# What Does a Grass PB1 Domain Want from a Nanobody?

The target is a PB1 domain-containing protein from Poaceae, the grass family; the sequence shown may be one domain of it.

Target sequence: MADGAIVVAICQYGGEFTSGPSGNLIYRGGEAHAVDVTHDSSLESFKDELSKVFHVDVTDMSLKYFLPNNMKTLITISCDRDLQRMVGFTANAAHVDVFLISRQENRYILFYLFFCV

Starting nanobody (VHH): EVQLLESGGGLVQPGGSLRLSCAASGRTFSNYAMGWFRQAPGKGREFVATINWDGSSTYYGDSVKGRFTISRDNSKNTAYLQMNSLRAEDTAVYYCAAGLGVGSGEPRPAEYDYWGQGTQVTVSS

Co-folded model of the target and the binder:
Amino acid sequence: MADGAIVVAICQYGGEFTSGPSGNLIYRGGEAHAVDVTHDSSLESFKDELSKVFHVDVTDMSLKYFLPNNMKTLITISCDRDLQRMVGFTANAAHVDVFLISRQENRYILFYLFFCV
Amino acid sequence: EVQLLESGGGLVQPGGSLRLSCAASGRTFSNYAMGWFRQAPGKGREFVATINWDGSSTYYGDSVKGRFTISRDNSKNTAYLQMNSLRAEDTAVYYCAAGLGVGSGEPRPAEYDYWGQGTQVTVSS
Repeated sequence: MADGAIVVAICQYGGEFTSGPSGNLIYRGGEAHAVDVTHDSSLESFKDELSKVFHVDVTDMSLKYFLPNNMKTLITISCDRDLQRMVGFTANAAHVDVFLISRQENRYILFYLFFCV
Repeated sequence: EVQLLESGGGLVQPGGSLRLSCAASGRTFSNYAMGWFRQAPGKGREFVATINWDGSSTYYGDSVKGRFTISRDNSKNTAYLQMNSLRAEDTAVYYCAAGLGVGSGEPRPAEYDYWGQGTQVTVSS
């Protein structure tokens, strides 16, 4: 793995997923912004930059990316370790698509468990 | 946005059965994996069951395997949890959840982006 690699995250928001015949997920519409990410990036700083470029608060949004060569599975980035794994999986790629998914605001947000395994 | 509403909870005797429903509105239900979680008073949220977008794959928590069955009807935008052989330990608020691209095996709650308000299930003599 190349330490210190910069991966360009093509972050996308405001579009929609649909399922194709084989179960592949297809994203359509929305807007996209490129943001650099490295092994040293924190999830907090990454979300802060996303909030600035999209002009929305992304703190409570879900961030997801496709496992390389797998259009059926989205990996959720819920902690710094998840972000580090994405950088590692994609260190030799030109870019990675990261999808910002709004969550319904819910007074029961404490039900979310943020375990980084 | 997807809004989820659970129903079918109530009071039931040990050994009894209940069927929970989770009705979805807003977005296309057939794109989402559906899950059920539960929370007993004073305890953390426990995974119960998940079903993928077309119903072809399911996964159950160890405590409910063999007794509970998750299913879905995409034409009705509804997921179901059939709960059989109920025990006092099954007493909890049950929440349904929806997420995109959730993989096989036991998912983390963070993989679900939309959650219902919950329905109470009480198993008591």

Every structure and every outcome described here is computed by a prediction model, and none of it has been checked by experiment.

## L100→S

Does the L100→S variant represent an improvement in predicted binding to the target?

No, a large predicted regression. The template, meaning the best design so far, is still the starting nanobody, and it stays. Residues are numbered sequentially along each chain, and the binder's L100 sits in CDR3, the third variable loop. There it lies against F17 of the target, one greasy side chain on another. With S100 the model no longer settles on a defined arrangement, so there are no new contacts to read. A likely reason is that serine is too small and too polar to replace leucine beside an aromatic ring.

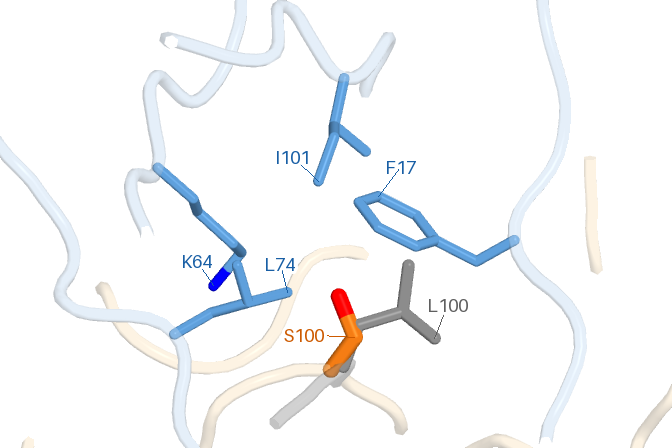
Close-up of L100→S, with the variant laid onto the earlier design's pose: old side chain gray, new one orange, and target residues F17, K64, L74 and I101 blue. These views use one predicted model apiece and draw its polar contacts as dashes; the text goes by what most predictions agree on, which may be fewer bonds.

## R108→Y

How is the predicted thermodynamic favourability of binding affected by R108→Y?

It goes down, and by a large margin, so the mutation is dropped. In the template, the binder's R108, also in CDR3, does several jobs at once. Its side chain hydrogen-bonds to the backbone of the target's T76 and to S78, and it forms a salt bridge with the target's D82. With Y108 the predicted complex loses its definition. Tyrosine is aromatic and can still hydrogen-bond, but it carries no positive charge to pair with D82, which probably matters here.

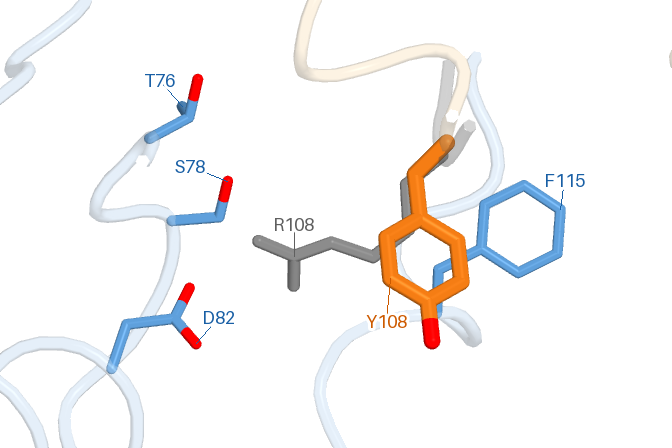
Close-up of R108→Y, with target residues T76, S78, D82 and F115.

## N31→I

Good or bad for binding: N31→I?

Good, by prediction: the variant ranks better and becomes the new template. Position 31 is in CDR1 of the binder. N31 hydrogen-bonds to S19 of the target and to the backbone of F17 and S19, and it also rests against T18. I31 gives up all of those hydrogen bonds and instead nestles against F17 and S19. Elsewhere, the binder's R27 picks up a salt bridge with the target's E16. The gain may come from placing a greasy side chain beside F17, though the new salt bridge could contribute too.

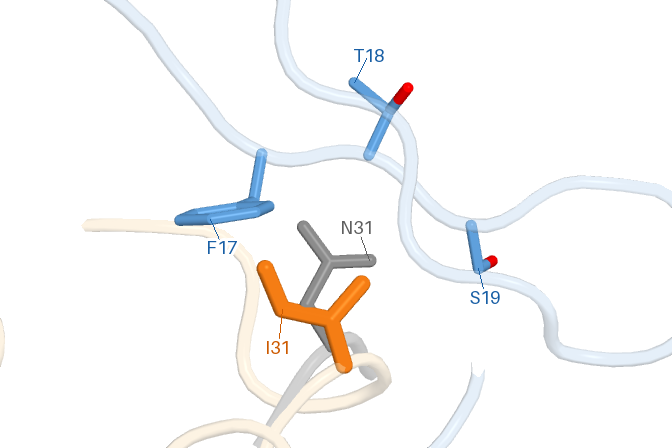
Close-up of N31→I, with target residues F17, T18 and S19.

## G103→A/A110→D

Could you possibly give me your verdict on G103→A/A110→D: a help, a hindrance, or neither for predicted binding to the target?

A hindrance, and a large one in the model's ranking; the template with I31 carries on. Both positions are in CDR3. Before the change, G103 only just reaches the target's T73, while A110 uses its backbone to hydrogen-bond to the target's R103. Afterwards the model offers no settled pose. The old contacts don't explain so large a drop, and because the mutations arrive together, neither can be blamed.

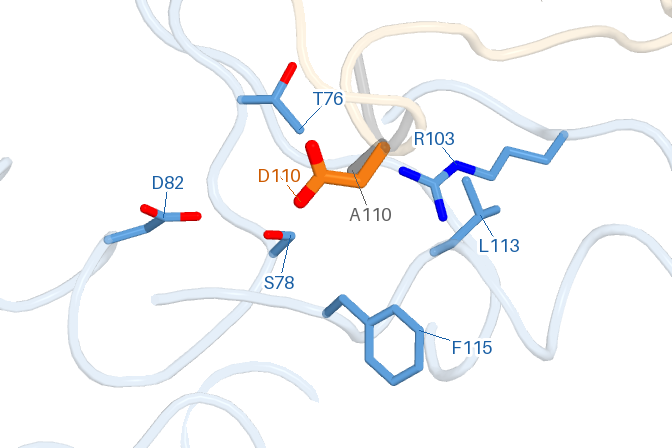
Close-up of A110→D, with the variant laid onto the earlier design's pose and target residues T76, S78, D82, R103, L113 and F115.

## P109→W

Verdict on P109→W?

Neutral: predicted binding is about the same, and the template keeps P109. This CDR3 proline has only a glancing contact with the target's Y112. W109 reaches further, lying against L113 and F114 of the target. At the same time, the binder's D113 loses its salt bridge with the target's R103. One plausible reading is that the new aromatic contact and the lost charge pairing roughly cancel.

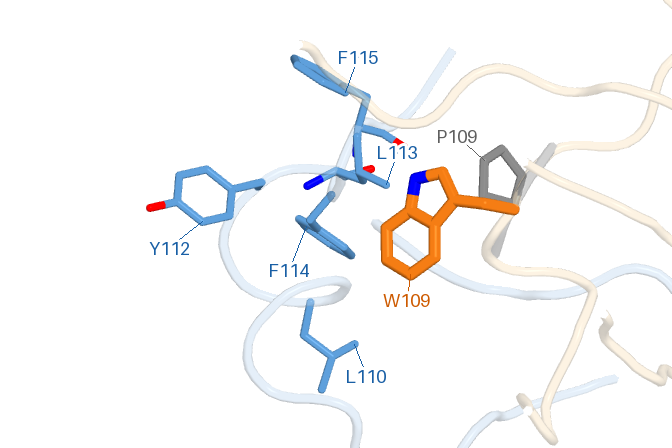
Close-up of P109→W, with target residues L110, Y112, L113, F114 and F115.

## G101→N/D113→N

Does the G101→N/D113→N variant represent an improvement in predicted binding to the target?

No, a large predicted regression, and the template is unchanged. In CDR3 of the binder, G101 pairs backbone to backbone with the target's L74. D113 is busier: it hydrogen-bonds to S62, forms salt bridges with K64 and R103, rests against I101 and R103, and shares a backbone-to-backbone hydrogen bond with Q104, all on the target. The double variant has no well-defined pose. Asparagine at 113 removes the negative charge that faces K64 and R103, a probable cost, but the round cannot separate that from the change at G101.

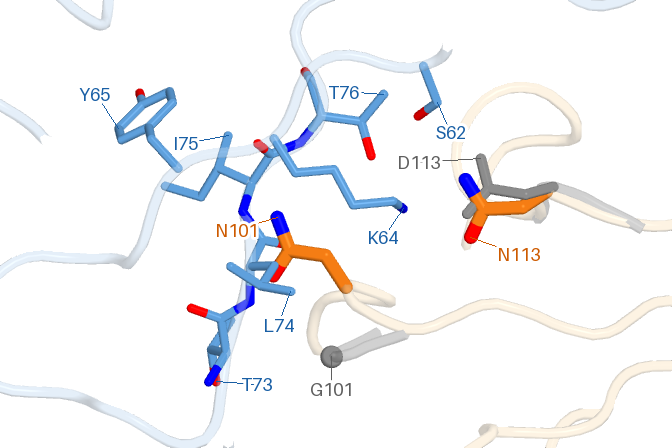
Close-up of D113→N and G101→N, with the variant laid onto the earlier design's pose and target residues S62, K64, Y65, T73, L74, I75 and T76.

## L100→S/Y114→W

How is the predicted thermodynamic favourability of binding affected by L100→S/Y114→W?

It goes down sharply, and the template stands. L100 again lies against the target's F17, and Y114, further along CDR3, uses its side chain to hydrogen-bond to the backbone of the target's S102. The variant loses any settled arrangement. L100→S on its own already does this in the starting nanobody, so it may be enough to account for the result. Whether tryptophan suits position 114 remains an open question.

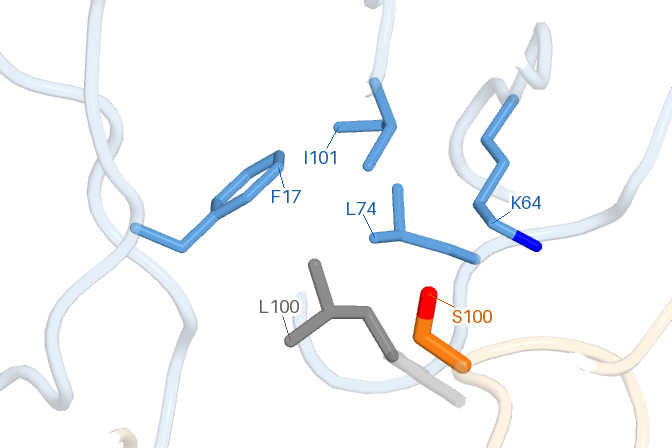
Close-up of L100→S from the double variant, with target residues F17, K64, L74 and I101.

## I31→Q/L100→A

Good or bad for binding: I31→Q/L100→A?

Bad, and very much so in the prediction; I31 and L100 both stay in the template. These two binder residues, one in CDR1 and one in CDR3, both lie against the target's F17, and I31 touches S19 as well. The variant makes one of them polar and shrinks the other, and the model finds no dependable pose. Losing greasy surface around F17 is a reasonable suspect, but the round does not show which mutation does more harm.

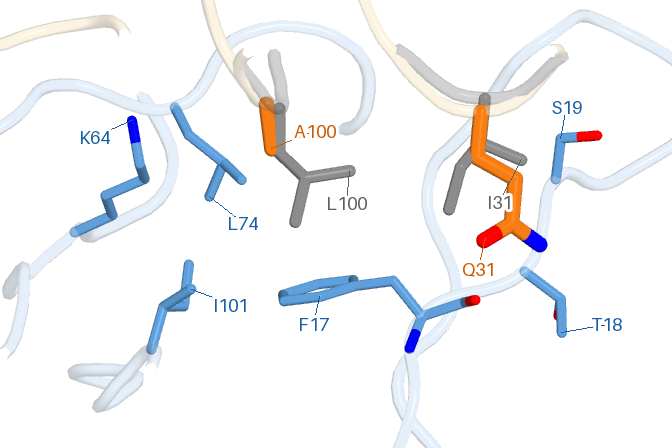
Close-up of L100→A and I31→Q, with the variant laid onto the earlier design's pose and target residues F17, T18, S19, K64, L74 and I101.

## W53→H/G103→Y

Could you possibly give me your verdict on W53→H/G103→Y: a help, a hindrance, or neither for predicted binding to the target?

Neither, really: the ranking is about the same, and the template does not change. W53, in CDR2 of the binder, covers the target's G23, and H53 keeps only a slight touch there. Over in CDR3, G103 has little contact with the target's T73, whereas Y103 rests against it properly. Contact shrinks at one site and grows at the other, which may be why the total hardly moves.

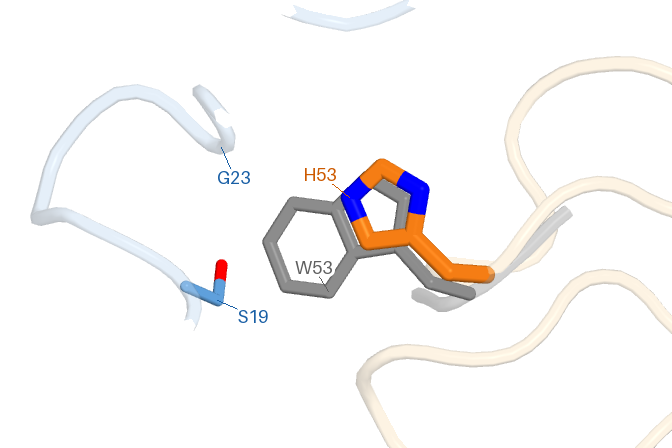
Close-up of W53→H, with target residues S19 and G23.

## G103→T/R108→H

Verdict on G103→T/R108→H?

Detrimental, by prediction: the variant ranks worse, and the template holds. T103 makes only light contact with the target's T73, L74 and I75. The larger change is at 108, where the arginine's bonds to T76, S78 and D82 all disappear and H108 lies against the target's Y112 instead. Histidine is smaller than arginine and mostly uncharged at neutral pH, so it is a weak partner for D82. That probably contributes, although G103→T changes at the same time.

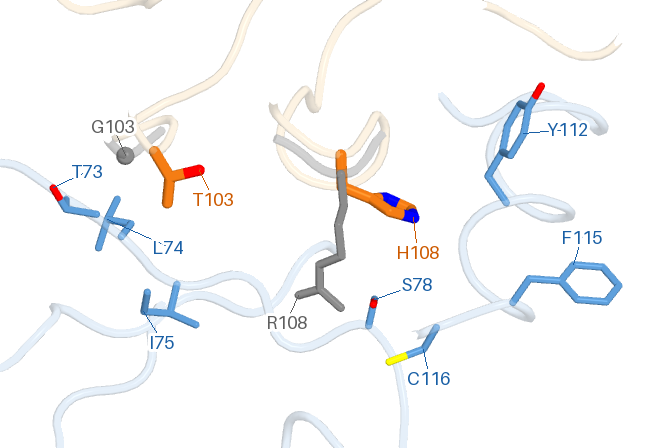
Close-up of R108→H and G103→T, with target residues T73, L74, I75, S78, Y112, F115 and C116.

## G101→F/E111→Y

Does the G101→F/E111→Y variant represent an improvement in predicted binding to the target?

No, a large predicted regression; both original residues stay in the template. G101 and E111 are CDR3 residues that hold the target through their backbones, G101 pairing with the backbone of L74 and E111 hydrogen-bonding to K64. With two bulky aromatic residues in their place, the model finds no stable pose. Size may be the trouble, since glycine has no side chain to accommodate, but the two mutations cannot be told apart.

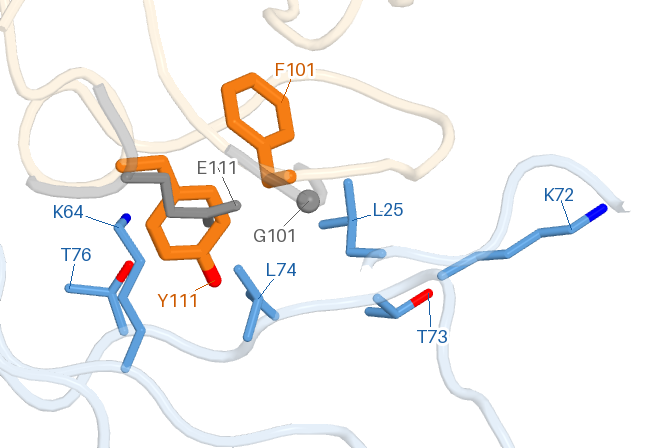
Close-up of E111→Y and G101→F, with target residues L25, K64, K72, T73, L74 and T76.

## E111→Q

How is the predicted thermodynamic favourability of binding affected by E111→Q?

It goes down, again by a large margin, and the template keeps E111. This is a puzzling result, because the one contact listed for the residue, a hydrogen bond from its backbone to the target's K64, survives in Q111. The contacts therefore don't explain the drop. Glutamine is close to glutamate in size but lacks its negative charge, so the charge may matter in some way the contacts don't show.

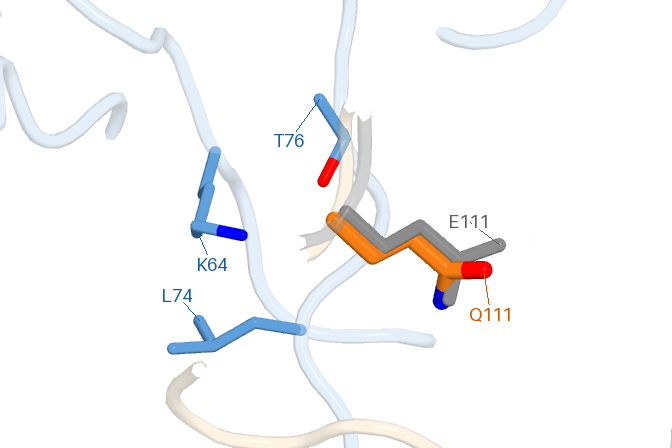
Close-up of E111→Q, with target residues K64, L74 and T76.

## A110→K

Good or bad for binding: A110→K?

Bad, by prediction: it ranks worse, and the template is kept. A110 contributes a backbone hydrogen bond to the target's R103, which K110 gives up. In exchange, K110 lies against the target's S78 and forms a salt bridge with D82, and the binder's R45 comes to rest against the target's I109. Meanwhile the binder's R108 loses its hydrogen bonds to the backbone of T76 and to S78. A second positive charge so near R108 probably disturbs an arrangement that already works.

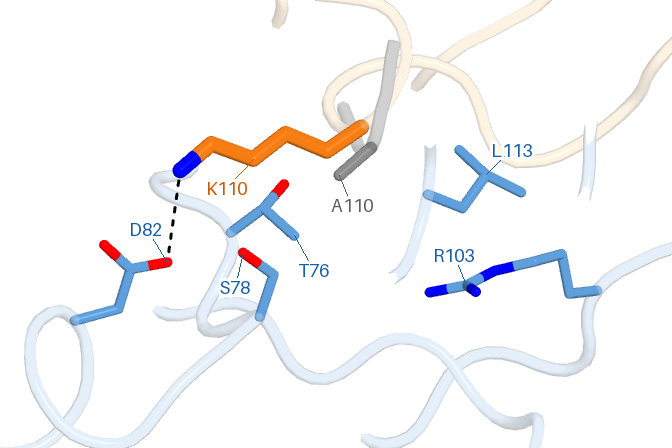
Close-up of A110→K, with target residues T76, S78, D82, R103 and L113.

## A110→D/D113→E

Could you possibly give me your verdict on A110→D/D113→E: a help, a hindrance, or neither for predicted binding to the target?

A help: the model ranks it better, and both mutations enter the template. D110 keeps the backbone hydrogen bond to the target's R103 and adds one to S78, despite sitting near the like charge of D82. E113 keeps the hydrogen bond to S62, the salt bridge with K64 and the backbone pairing with Q104. It loses the salt bridge with R103 but still rests against R103 and I101, and now S62. Nearby, the binder's L100 gains a backbone hydrogen bond to K64 and contact with I101, and Y112 gains a backbone hydrogen bond to R103. The extra contacts fit the gain, but this round doesn't divide the credit.

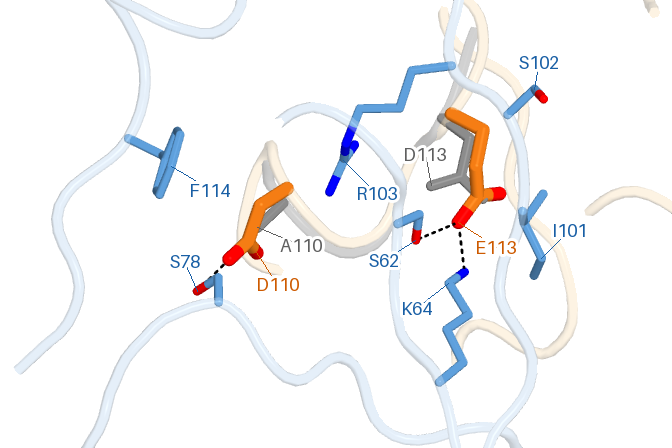
Close-up of D113→E and A110→D, with target residues S62, K64, S78, I101, S102, R103 and F114.

## W53→L/P109→W

Verdict on W53→L/P109→W?

Beneficial, by prediction: the pair ranks better and becomes the new template. In CDR2, W53 covers the target's G23, while L53 makes only light contact with S19 and G23. In CDR3, P109 has no lasting contact with the target, whereas W109 lies against I109 and F115. The broad, greasy surface of tryptophan suits those neighbours and may drive the gain. Still, P109→W alone is neutral in an earlier template, so the benefit may depend on its surroundings or on L53.

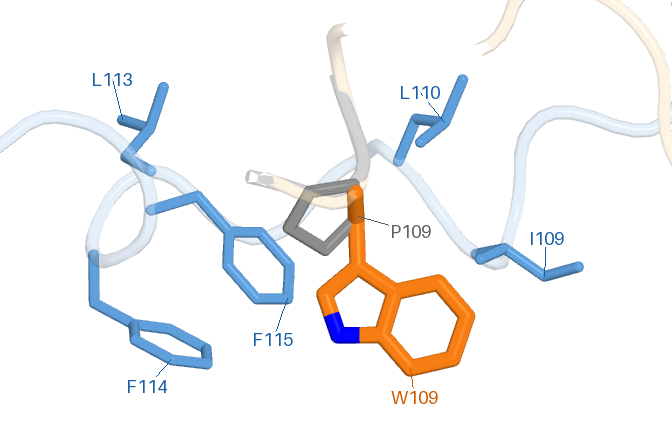
Close-up of P109→W, with target residues I109, L110, L113, F114 and F115.

## L53→N

Does the L53→N variant represent an improvement in predicted binding to the target?

No; predicted binding is neither better nor worse, and the template keeps L53. The leucine only brushes S19 and G23 of the target, and N53 does much the same, with a light touch on L25 besides. Exchanging a greasy side chain for a polar one probably costs little where so little is in contact.

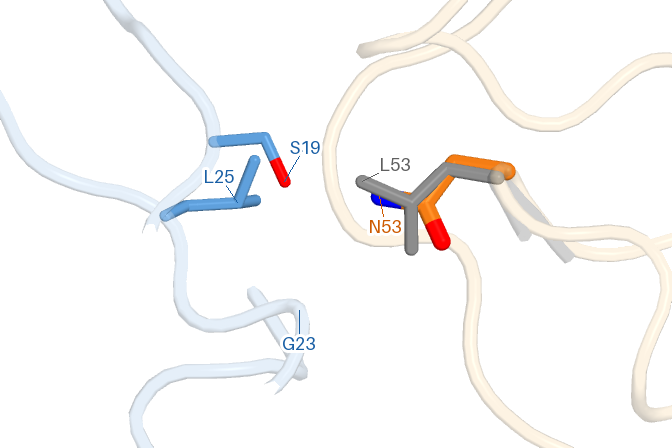
Close-up of L53→N, with target residues S19, G23 and L25.

## W109→Q/E113→G

How is the predicted thermodynamic favourability of binding affected by W109→Q/E113→G?

It goes down by a large margin, and the template is untouched. Q109 leaves the target's I109 and F115 and lies against F114. G113 keeps only the backbone pairing with Q104, losing the hydrogen bond to S62, the salt bridge with K64 and the contacts with I101 and R103. The whole pose shifts: the binder's R108 regains a hydrogen bond to S78, while D110 moves against F114 and drops its backbone bond to R103. Losing the acidic side chain at 113 is a likely part of the cost, but the round doesn't isolate it from the loss of W109.

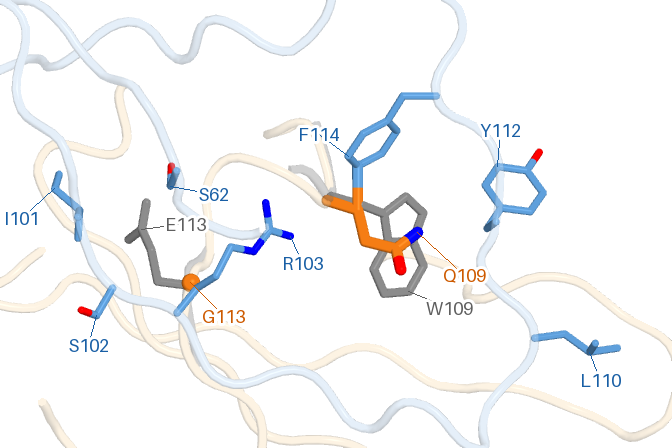
Close-up of E113→G and W109→Q, with target residues S62, I101, S102, R103, L110, Y112 and F114.

## E113→D

Good or bad for binding: E113→D?

Bad, by prediction: it ranks worse, so E113 stays. D113 keeps the charge, along with the hydrogen bond to S62, the salt bridge with K64, the backbone pairing with Q104 and contact with R103. It no longer rests against S62 or I101. The binder's L100 also loses its backbone bond to K64 and its contact with I101, and D110 loses its backbone bond to R103. Since the charge is unchanged, the shorter side chain of aspartate is the likely cause.

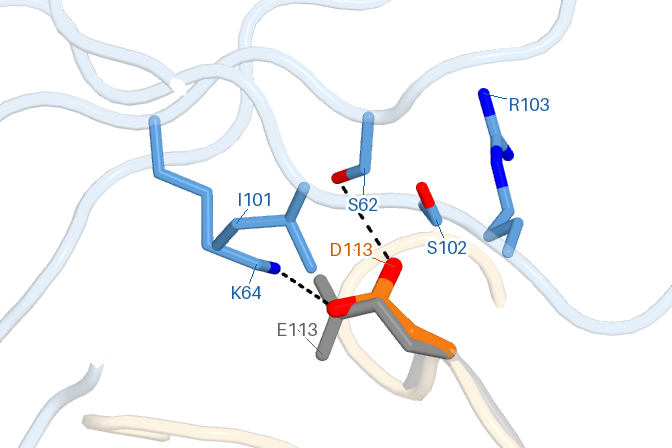
Close-up of E113→D, with target residues S62, K64, I101, S102 and R103.

## The design that comes out on top

The best design is the template from W53→L/P109→W. It differs from the starting nanobody by N31→I, W53→L, P109→W, A110→D and D113→E, and it is predicted to bind far better than the start.

Final nanobody: EVQLLESGGGLVQPGGSLRLSCAASGRTFSIYAMGWFRQAPGKGREFVATINLDGSSTYYGDSVKGRFTISRDNSKNTAYLQMNSLRAEDTAVYYCAAGLGVGSGEPRWDEYEYWGQGTQVTVSS

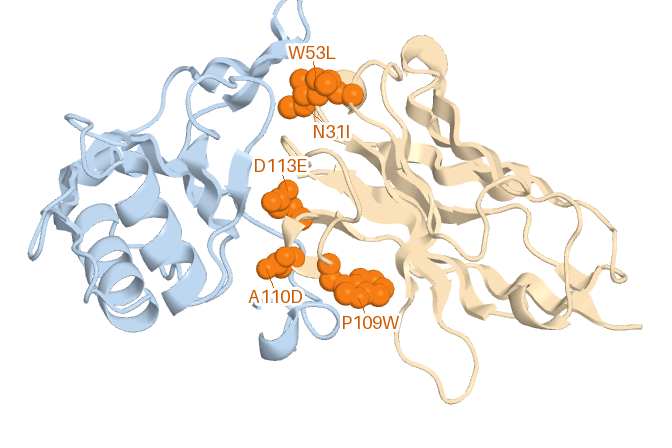
The whole final complex, with the target pale blue, the binder pale orange, and the side chains that differ from the start as orange spheres.

## What does this target want from a binder?

The predictions favor a greasy patch around the target's F17, supplied by I31 and L100 of the binder. Isoleucine outranks asparagine at 31, and leucine at 100 looks hard to replace: serine alone is ruinous, and alanine fails in company with I31→Q.

They also favor charges matched to the target's own. R108 faces D82, and losing it goes badly both times, though histidine is tested only alongside G103→T. Position 113 wants an acid near K64, and in the latest template glutamate outranks aspartate. Asparagine and glycine there appear only in failed pairs. E111 should stay as it is, even though its contacts don't say why.

At 109, tryptophan can cover I109 and F115, but its value seems to depend on context. At 110, lysine is predicted to hurt, while aspartate belongs to one improved pair and one failed pair, so its own worth is unsettled. G101 is best left alone as a precaution, since both of its replacements fail in company. Position 53 is forgiving, and 103 and 114 remain unresolved.

What the predictions warn against, then, is polar or shrunken side chains facing F17, the loss of positive charge at 108, an extra positive charge at 110, and a shortened acid at 113.